User: The target is an NAD(P)-binding protein from Mucorales, possibly just one domain of it, and the design is a 64-residue minibinder. How does it sit?

Target: MTGQRLSGKVAIVTGAASGIGFETAVLFAKEGAKVVCADLNEEGTKRTVAKIAEIVGKEGTSVPFKVDVSKEAEVKALVDKAVDTFGKGYRKETRAGKH

Starting design: MPKYIIIINGKISESSLKVIAKRFKAPIYIRKPDGKIEPINEPSEKPGVVFVNPSREQIAKILQ

Predicted structure:
Amino acid sequence: MTGQRLSGKVAIVTGAASGIGFETAVLFAKEGAKVVCADLNEEGTKRTVAKIAEIVGKEGTSVPFKVDVSKEAEVKALVDKAVDTFGKGYRKETRAGKH
Amino acid sequence: MPKYIIIINGKISESSLKVIAKRFKAPIYIRKPDGKIEPINEPSEKPGVVFVNPSREQIAKILQ
């Protein structure tokens, strides 16, 4: 099943290591989203990312992220990670760096 | 649908939700324990949207 309903979107999914969160992360990635797979269980997020790469047929469309969502500072790091990794509108890649 | 779609599964503090909503200027949609679902009514120009504990049906509707 190929889809592009979320092409160009960036998703943050907490609880991504199992259950409905895992299913959501996989579904969104299949629909073209870039996904931050967030969970307190770091190894679980890595398994989810590996599964996404297998299904999508390429790596780099998702990243794992260990987070405790009760901790405000960790949630700030999570949203920063999503923007820094997949936020294309704030970053300009130009040839200026060849100087 | 906004560029950033945040799906929260499980408990989350109000302060953590405020961090996310502020970062993306995102409205927050919460599924209540009684199963009531608020309508998705989002302008396409907002940077993000947050869904807290969405059902599988709400997730499917995001794709519509």

Advisor: The binder's first strand pairs with the target strand running from Val10 to Thr14. Binder helix 1 lies against target Val75, Val79 and Val83, while helix 2 covers target Thr24, Leu27 and Phe28. All structures and effects here come from comparing computed models, and none is measured.

User: Does P47E, in a binder loop, bring stronger predicted binding than the starting design?

Advisor: Yes, stronger binding is predicted. Neither proline nor glutamate keeps a steady contact with the target. Binder Ile59 newly meets target Ile20, but the contacts leave the gain largely unexplained. This mutant becomes the parent sequence.

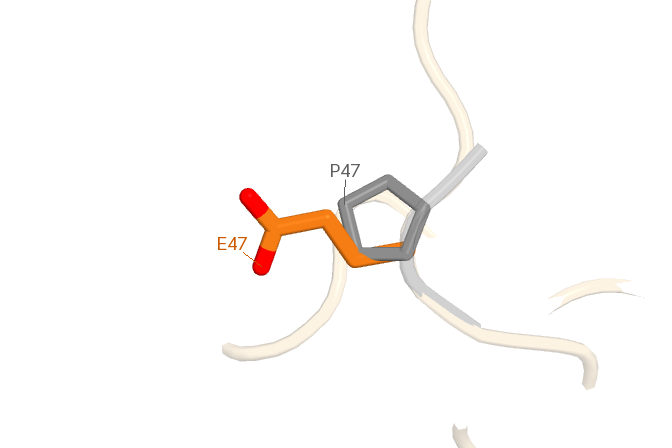
P47E, with the old side chain gray and the new one orange; target residues, blue in these close-ups, are too distant to appear here. Each close-up shows one of several predicted models, with close polar atoms joined by dashes; the discussion ignores those that don't recur across predictions.

User: What verdict would you give P2D/I5L/I6R?

Advisor: Very unfavourable; predicted binding drops sharply. Asp2 adds a backbone hydrogen bond to target Lys9, and Leu5 preserves the strand pairing while turning toward target Leu6 and Phe28. Arg6, however, puts a charged side chain against hydrophobic target Ile12, a plausible cause. Binder Phe24 and Ile62 also lose hydrophobic contacts.

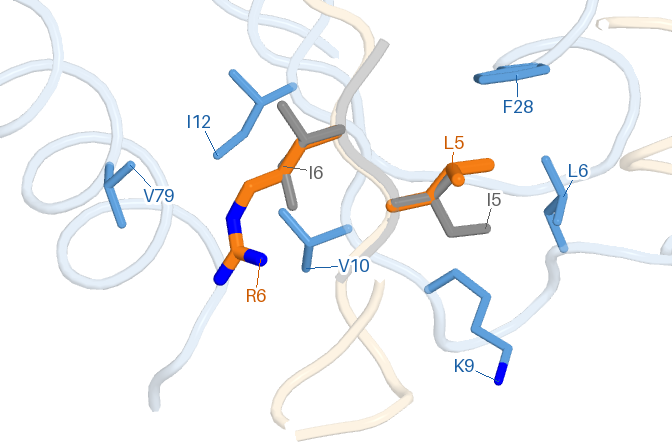
I5L and I6R near target Leu6, Lys9, Val10, Ile12 and Phe28.

User: Does I7W/F24M/I59V disrupt association in the model?

Advisor: Yes, modelled association is badly disrupted. Trp7 retains the first strand's contacts, but Met24 in helix 1 loses target Ile12. In helix 2, Val59 only grazes the target, whereas isoleucine reached its Ile20, Thr24 and Phe28. Poorer filling on both flanks of the strand probably contributes.

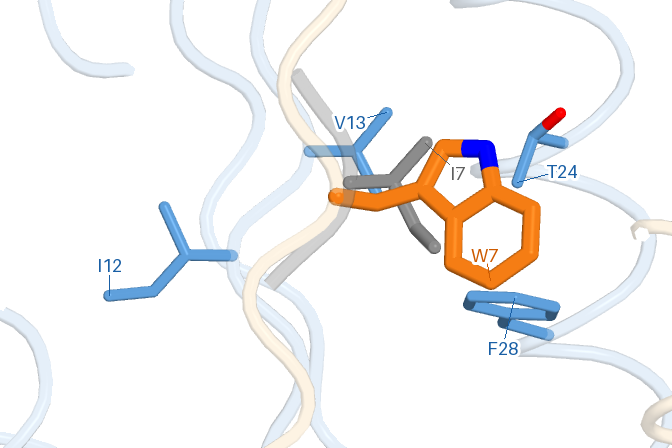
I7W beside target Ile12, Val13, Thr24 and Phe28.

User: Is I20V/F24N/I62P expected to bind more strongly than the parent sequence?

Advisor: No, predicted binding weakens greatly. In helix 1, the shorter Val20 hardly reaches target Val75 and Val79, and polar Asn24 gives up the ring's hold on target Ile12, Val79 and Val83. Pro62 loses target Phe28 and may distort helix 2. Each substitution removes hydrophobic packing, so none can be singled out.

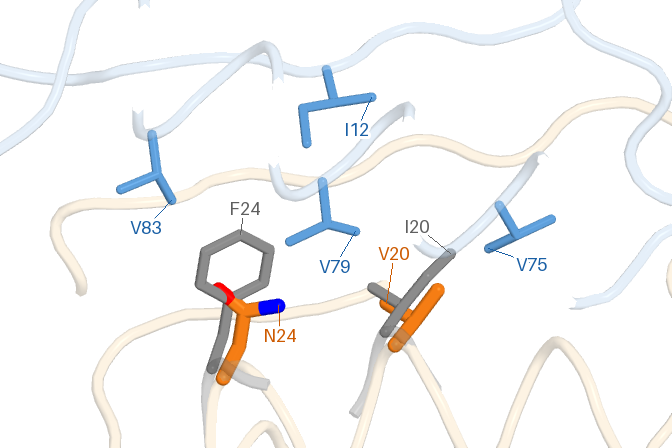
F24N and I20V facing target Ile12, Val75, Val79 and Val83.

User: How would you judge K3R/Y4W/S15K?

Advisor: Favourable; predicted binding goes up. On the first strand, Trp4 keeps tyrosine's contacts with target Val10 and Val83 and extends to Ala82, Gly87 and Tyr90. Arg3 hydrogen-bonds to the backbone of target Phe86 and Lys88, where lysine bonded to Gly87. Lys15, like serine, just brushes target Glu72.

Binder Arg23, Phe24 and Glu47 now engage target Tyr90 too. Drawing that loop into the interface may explain the gain, though no single substitution can claim it. All three join the parent sequence.

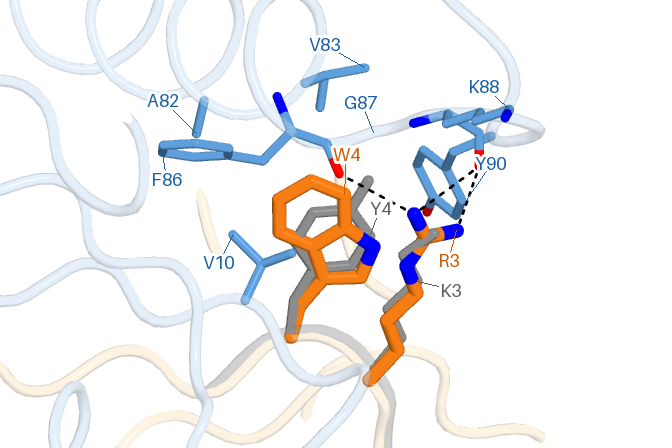
K3R and Y4W among target Val10, Ala82, Val83, Phe86, Gly87, Lys88 and Tyr90.

User: Is I6L/I7H/K11Y predicted to disrupt association?

Advisor: Yes, the model shows association disrupted. Leu6 still meets target Ile12, and Tyr11, in a loop, picks up target Ser70. His7 keeps the strand pairing but loses target Phe28, as does binder Ile62. The more polar histidine probably suits this hydrophobic patch less well than isoleucine.

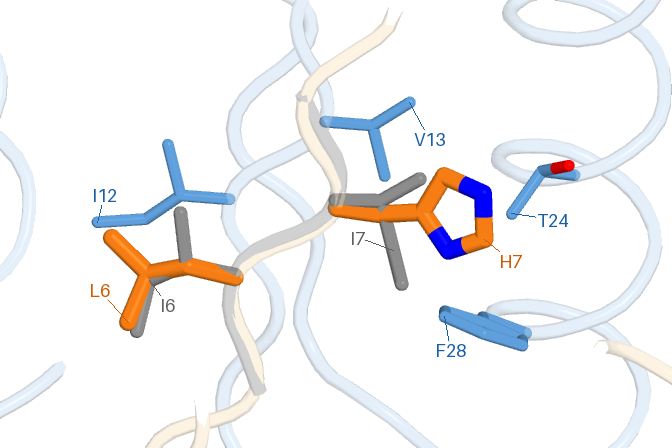
I7H and I6L next to target Ile12, Val13, Thr24 and Phe28.

User: Does S16A, in helix 1, strengthen predicted binding?

Advisor: No; predicted binding about matches the parent sequence, which stays. Alanine cannot make serine's hydrogen bond to the backbone of target Val69, but it still rests against target Val75. The hydroxyl appears dispensable.

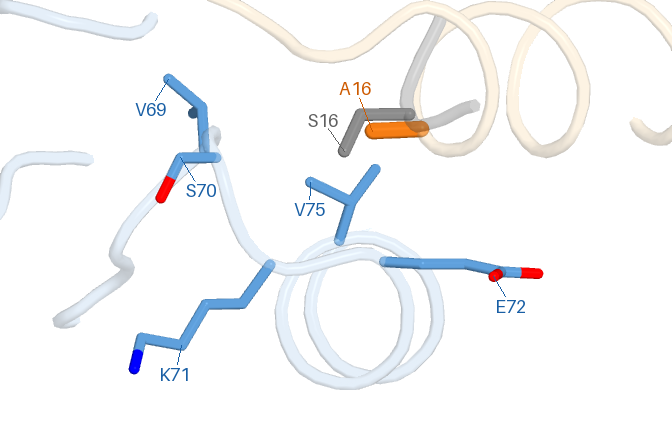
S16A near target Val69, Ser70, Glu72 and Val75.

User: What is your verdict on I6V/P39L/A60R?

Advisor: Favourable; computed binding rises. Val6 touches target Ile12 as isoleucine did, remaining a branched hydrophobic residue well suited to a strand. Positions 39, in strand 3, and 60, in helix 2, have no lasting target contact before or after. Binder Ile7 and Arg23 gain backbone hydrogen bonds to target Thr14 and Arg91 respectively, so the benefit may be indirect. This mutant is the new parent sequence.

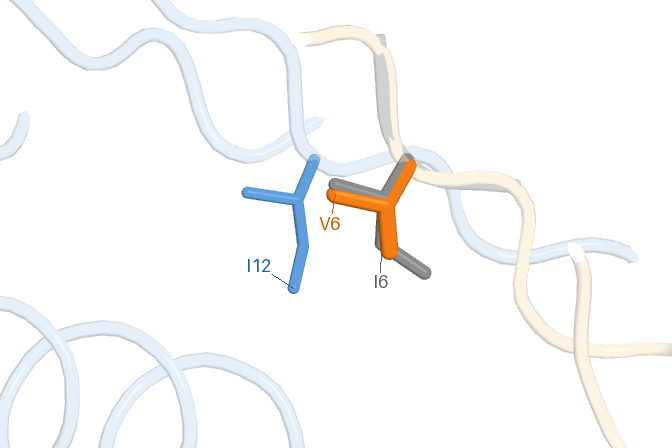
I6V against target Ile12.

User: Does S16N disrupt the modelled association?

Advisor: No, predicted association is essentially unaffected. Serine in this parent sequence simply touches target Val75. Asparagine adds contact with target Glu72 and hydrogen bonds to the backbone of Val69 and Ser70, while binder Ile7 loses a bond to target Thr14. As with alanine, polar bonds here seem to matter little, and serine stays.

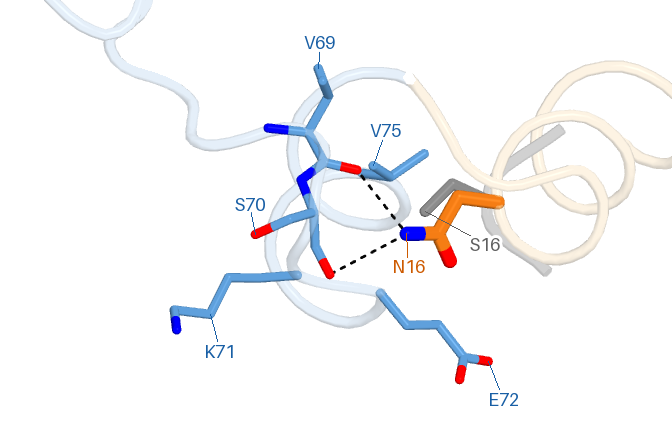
S16N near target Val69, Ser70, Glu72 and Val75.

User: Does I5D/E47K/P54W give stronger predicted binding than the parent sequence?

Advisor: No, binding is predicted to weaken. Asp5 keeps the strand pairing and forms a salt bridge with target Lys9, and Trp54 skims target Ile20 as proline did. By now Glu47 hydrogen-bonds to target Tyr90 and pairs with Arg91, and lysine loses both. That charge reversal may be costly, as may placing aspartate against target Phe28.

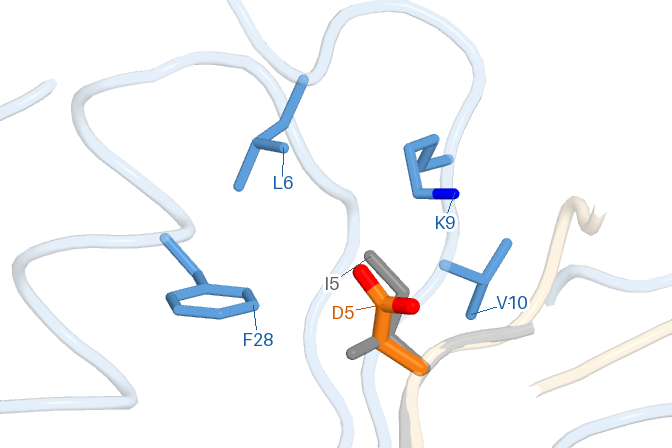
I5D beside target Leu6, Lys9, Val10 and Phe28.

User: How would you rate L63V, in helix 2?

Advisor: Neutral; predicted binding is flat. Valine still reaches target Leu6, Leu27, Phe28 and Glu31, and a backbone hydrogen bond replaces the packing against target Arg5. A smaller hydrophobic side chain seems sufficient, but Leu63 is retained.

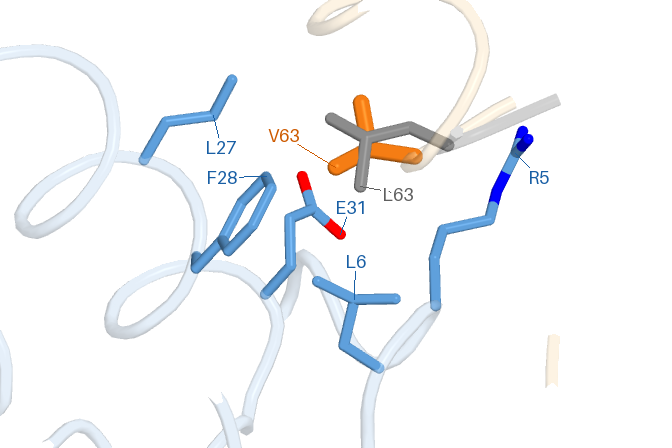
L63V among target Arg5, Leu6, Leu27, Phe28 and Glu31.

User: Is K25Q/E47S/R56D expected to disrupt association?

Advisor: No, modelled association is about unchanged. Gln25 removes a positive charge near target Arg91. Ser47 still touches target Tyr90 but gives up the hydrogen bond and salt bridge, and Asp56 loses arginine's contacts with target Ile20 and Glu23. Either those interactions count for little or relieved repulsion offsets them. The parent sequence stands.

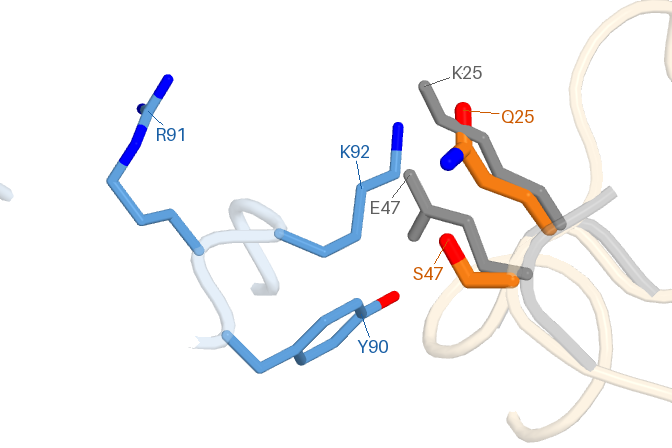
E47S and K25Q by target Tyr90, Arg91 and Lys92.

User: Does V19L/I20R/F24Y, all in helix 1, make predicted binding stronger?

Advisor: No, predicted binding is far weaker. Leu19 loses target Glu72 and Lys76, and Arg20 leaves target Val75 for Glu72. Tyr24 abandons target Ile12, Val79, Val83 and Tyr90, meeting Ala96 instead. The helix appears displaced, perhaps because a charge and a hydroxyl fit its hydrophobic seat poorly.

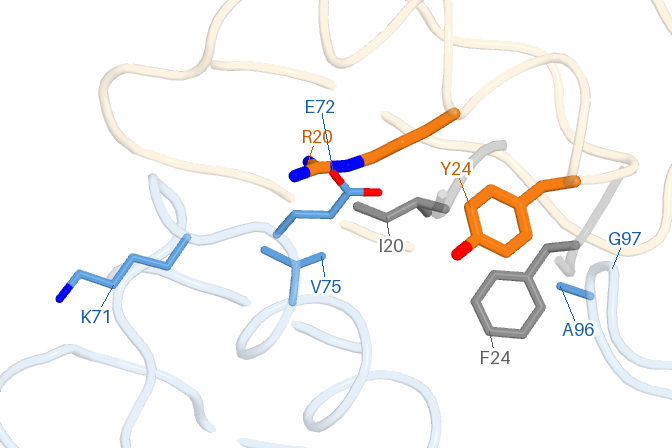
F24Y and I20R near target Glu72, Val75 and Ala96, with the old binder overlaid on the new pose.

User: What verdict does R3Y/K25W/E47K get?

Advisor: Unfavourable; predicted binding goes down. Tyr3 keeps the backbone pairing with target Val10 and leans on Lys9, but lacks arginine's bonds to the target's Phe86 and Lys88 backbone. Trp25 has no stable contact, and Lys47 again loses target Tyr90 and Arg91. Binder Trp4 also leaves Tyr90, suggesting a looser hold on that loop.

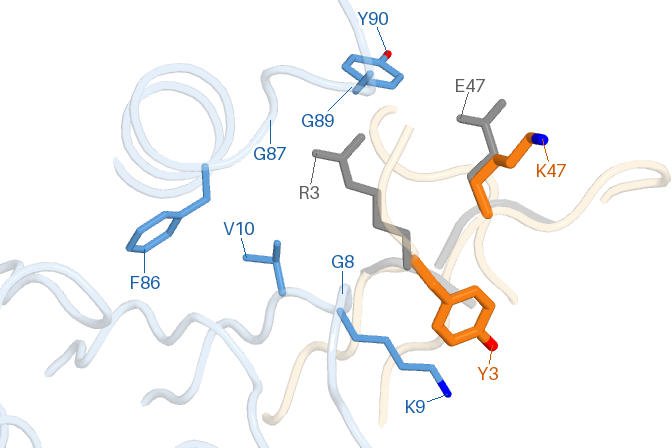
R3Y and E47K with target Lys9, Val10, Phe86, Gly87 and Tyr90.

User: Does I5E/R23H/I59L disrupt predicted association?

Advisor: Yes, association is severely disrupted in the model. Glu5 preserves the strand pairing, and Leu59 meets the same target residues as isoleucine. His23 keeps target Val79 but loses arginine's links to Tyr90 and Arg91. That loss and a charge on the paired strand are both plausible causes, although the contacts hardly account for so large a drop.

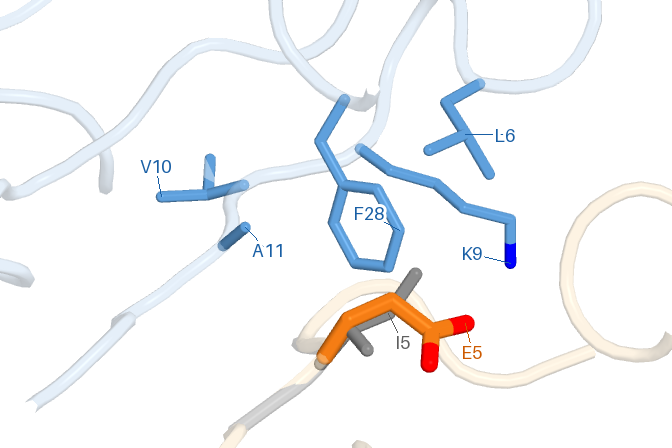
I5E near target Leu6, Lys9, Val10, Ala11 and Phe28.

User: Is binding predicted to be stronger with R3D/I7A/E47R?

Advisor: No, predicted binding weakens. Asp3 trades its grip on the target's Phe86 to Lys88 stretch for a salt bridge with Lys9. Ala7 keeps the backbone pairing but is too short to reach target Val13, Thr24 and Phe28. Arg47, like lysine, loses target Tyr90 and Arg91. Strand pairing alone seems unable to make up for these side chains.

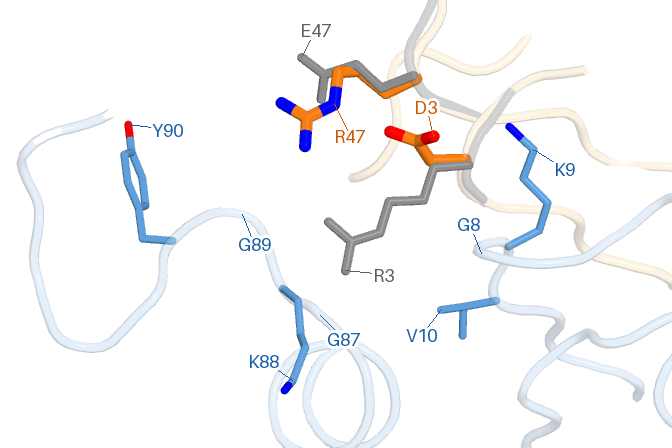
R3D and E47R with target Lys9, Val10, Gly87, Lys88 and Tyr90.

User: What is the verdict on R56H, in helix 2?

Advisor: Neutral; computed binding is level. Histidine loses both the contact with target Ile20 and the salt bridge to target Glu23. Since it is the only substitution, that bridge appears to contribute little. The parent sequence is unchanged.

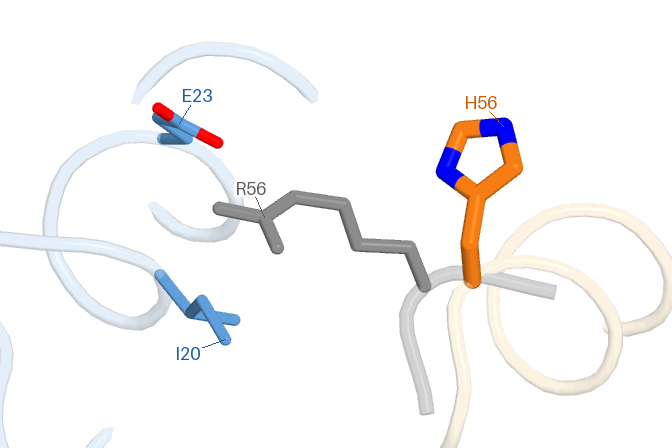
R56H opposite target Ile20 and Glu23.

User: Does I12V/K25L/R56H disrupt association in the model?

Advisor: No, predicted association is about the same. In the binder's loops, Val12 sits closer to target Val69, and Leu25 removes the like charge beside target Arg91. This time His56 touches target Ile20 and hydrogen-bonds to Glu23. These positions seem tolerant, and the substitutions are not kept.

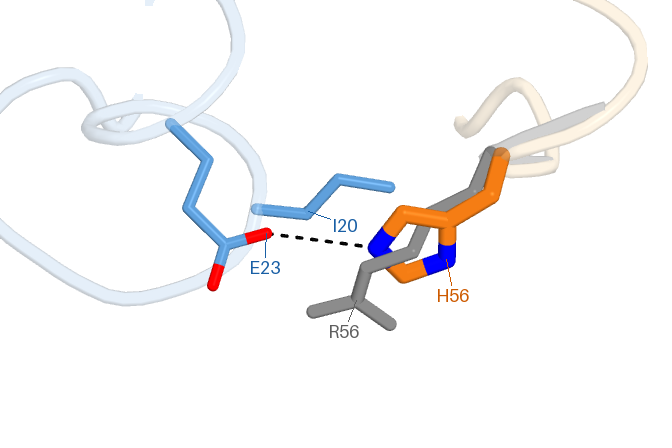
R56H in this mutant, with target Ile20 and Glu23.

User: Does V6I/R23E/L63F bring stronger predicted binding than the parent sequence?

Advisor: No, modelled binding weakens. Ile6 still meets target Ile12, and Phe63 keeps leucine's partners while adding a backbone bond to target Arg5. Glu23 gains a salt bridge to target Arg95 but loses the packing against Tyr90 and the hydrogen bonds to Arg91. Binder Ile7 also loses a bond to target Thr14. These losses may outweigh the new charge pair, though reversing I6V could matter too.

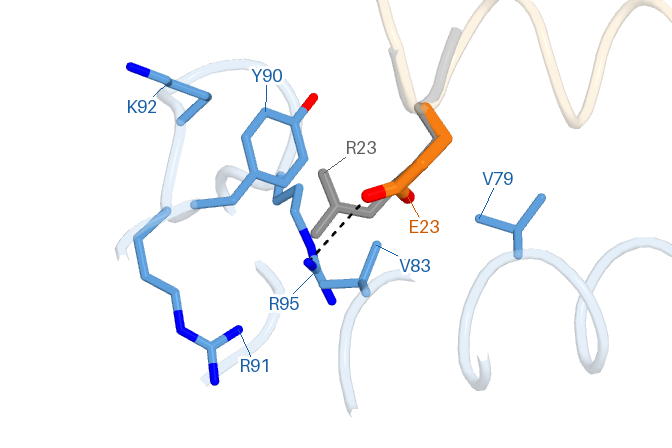
R23E among target Val79, Val83, Tyr90, Arg91 and Arg95.

User: Which design comes out best, and what does this target want?

Advisor: The best carries K3R/Y4W/I6V/S15K/P39L/P47E/A60R. It has a confidently modelled interface and is predicted to bind far better than the starting design.

Final design: MPRWIVIINGKISEKSLKVIAKRFKAPIYIRKPDGKIELINEPSEKEGVVFVNPSREQIRKILQ

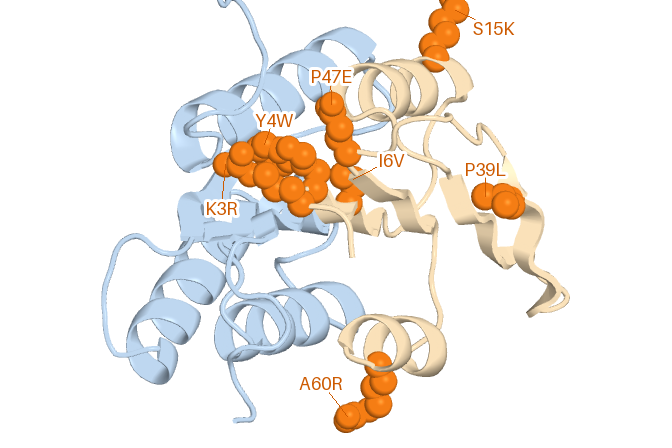
The whole final complex, target pale blue and binder pale orange, with side chains that differ from the start as orange spheres.

The predictions favor a binder strand paired with target Val10 to Thr14, carrying branched hydrophobic residues at positions 5 to 7. On one flank, binder Ile20 and Phe24 cover target Val75, Val79, Val83 and Ile12. On the other, binder Ile59, Ile62 and a leucine or valine at 63 surround target Phe28. The favored designs also hold the target's Phe86 to Arg91 stretch, using a large aromatic Trp4, long hydrogen-bonding Arg3 and Arg23, and an acidic Glu47. Binder positions 16, 25 and 56 appear flexible.

The predictions argue against charges on strand positions 5 to 7, smaller or more polar residues at 7, 20 and 24, a positive charge at 47, and trading packing for salt bridges. Most of these lessons come from combined substitutions, so the role of each individual residue remains an inference.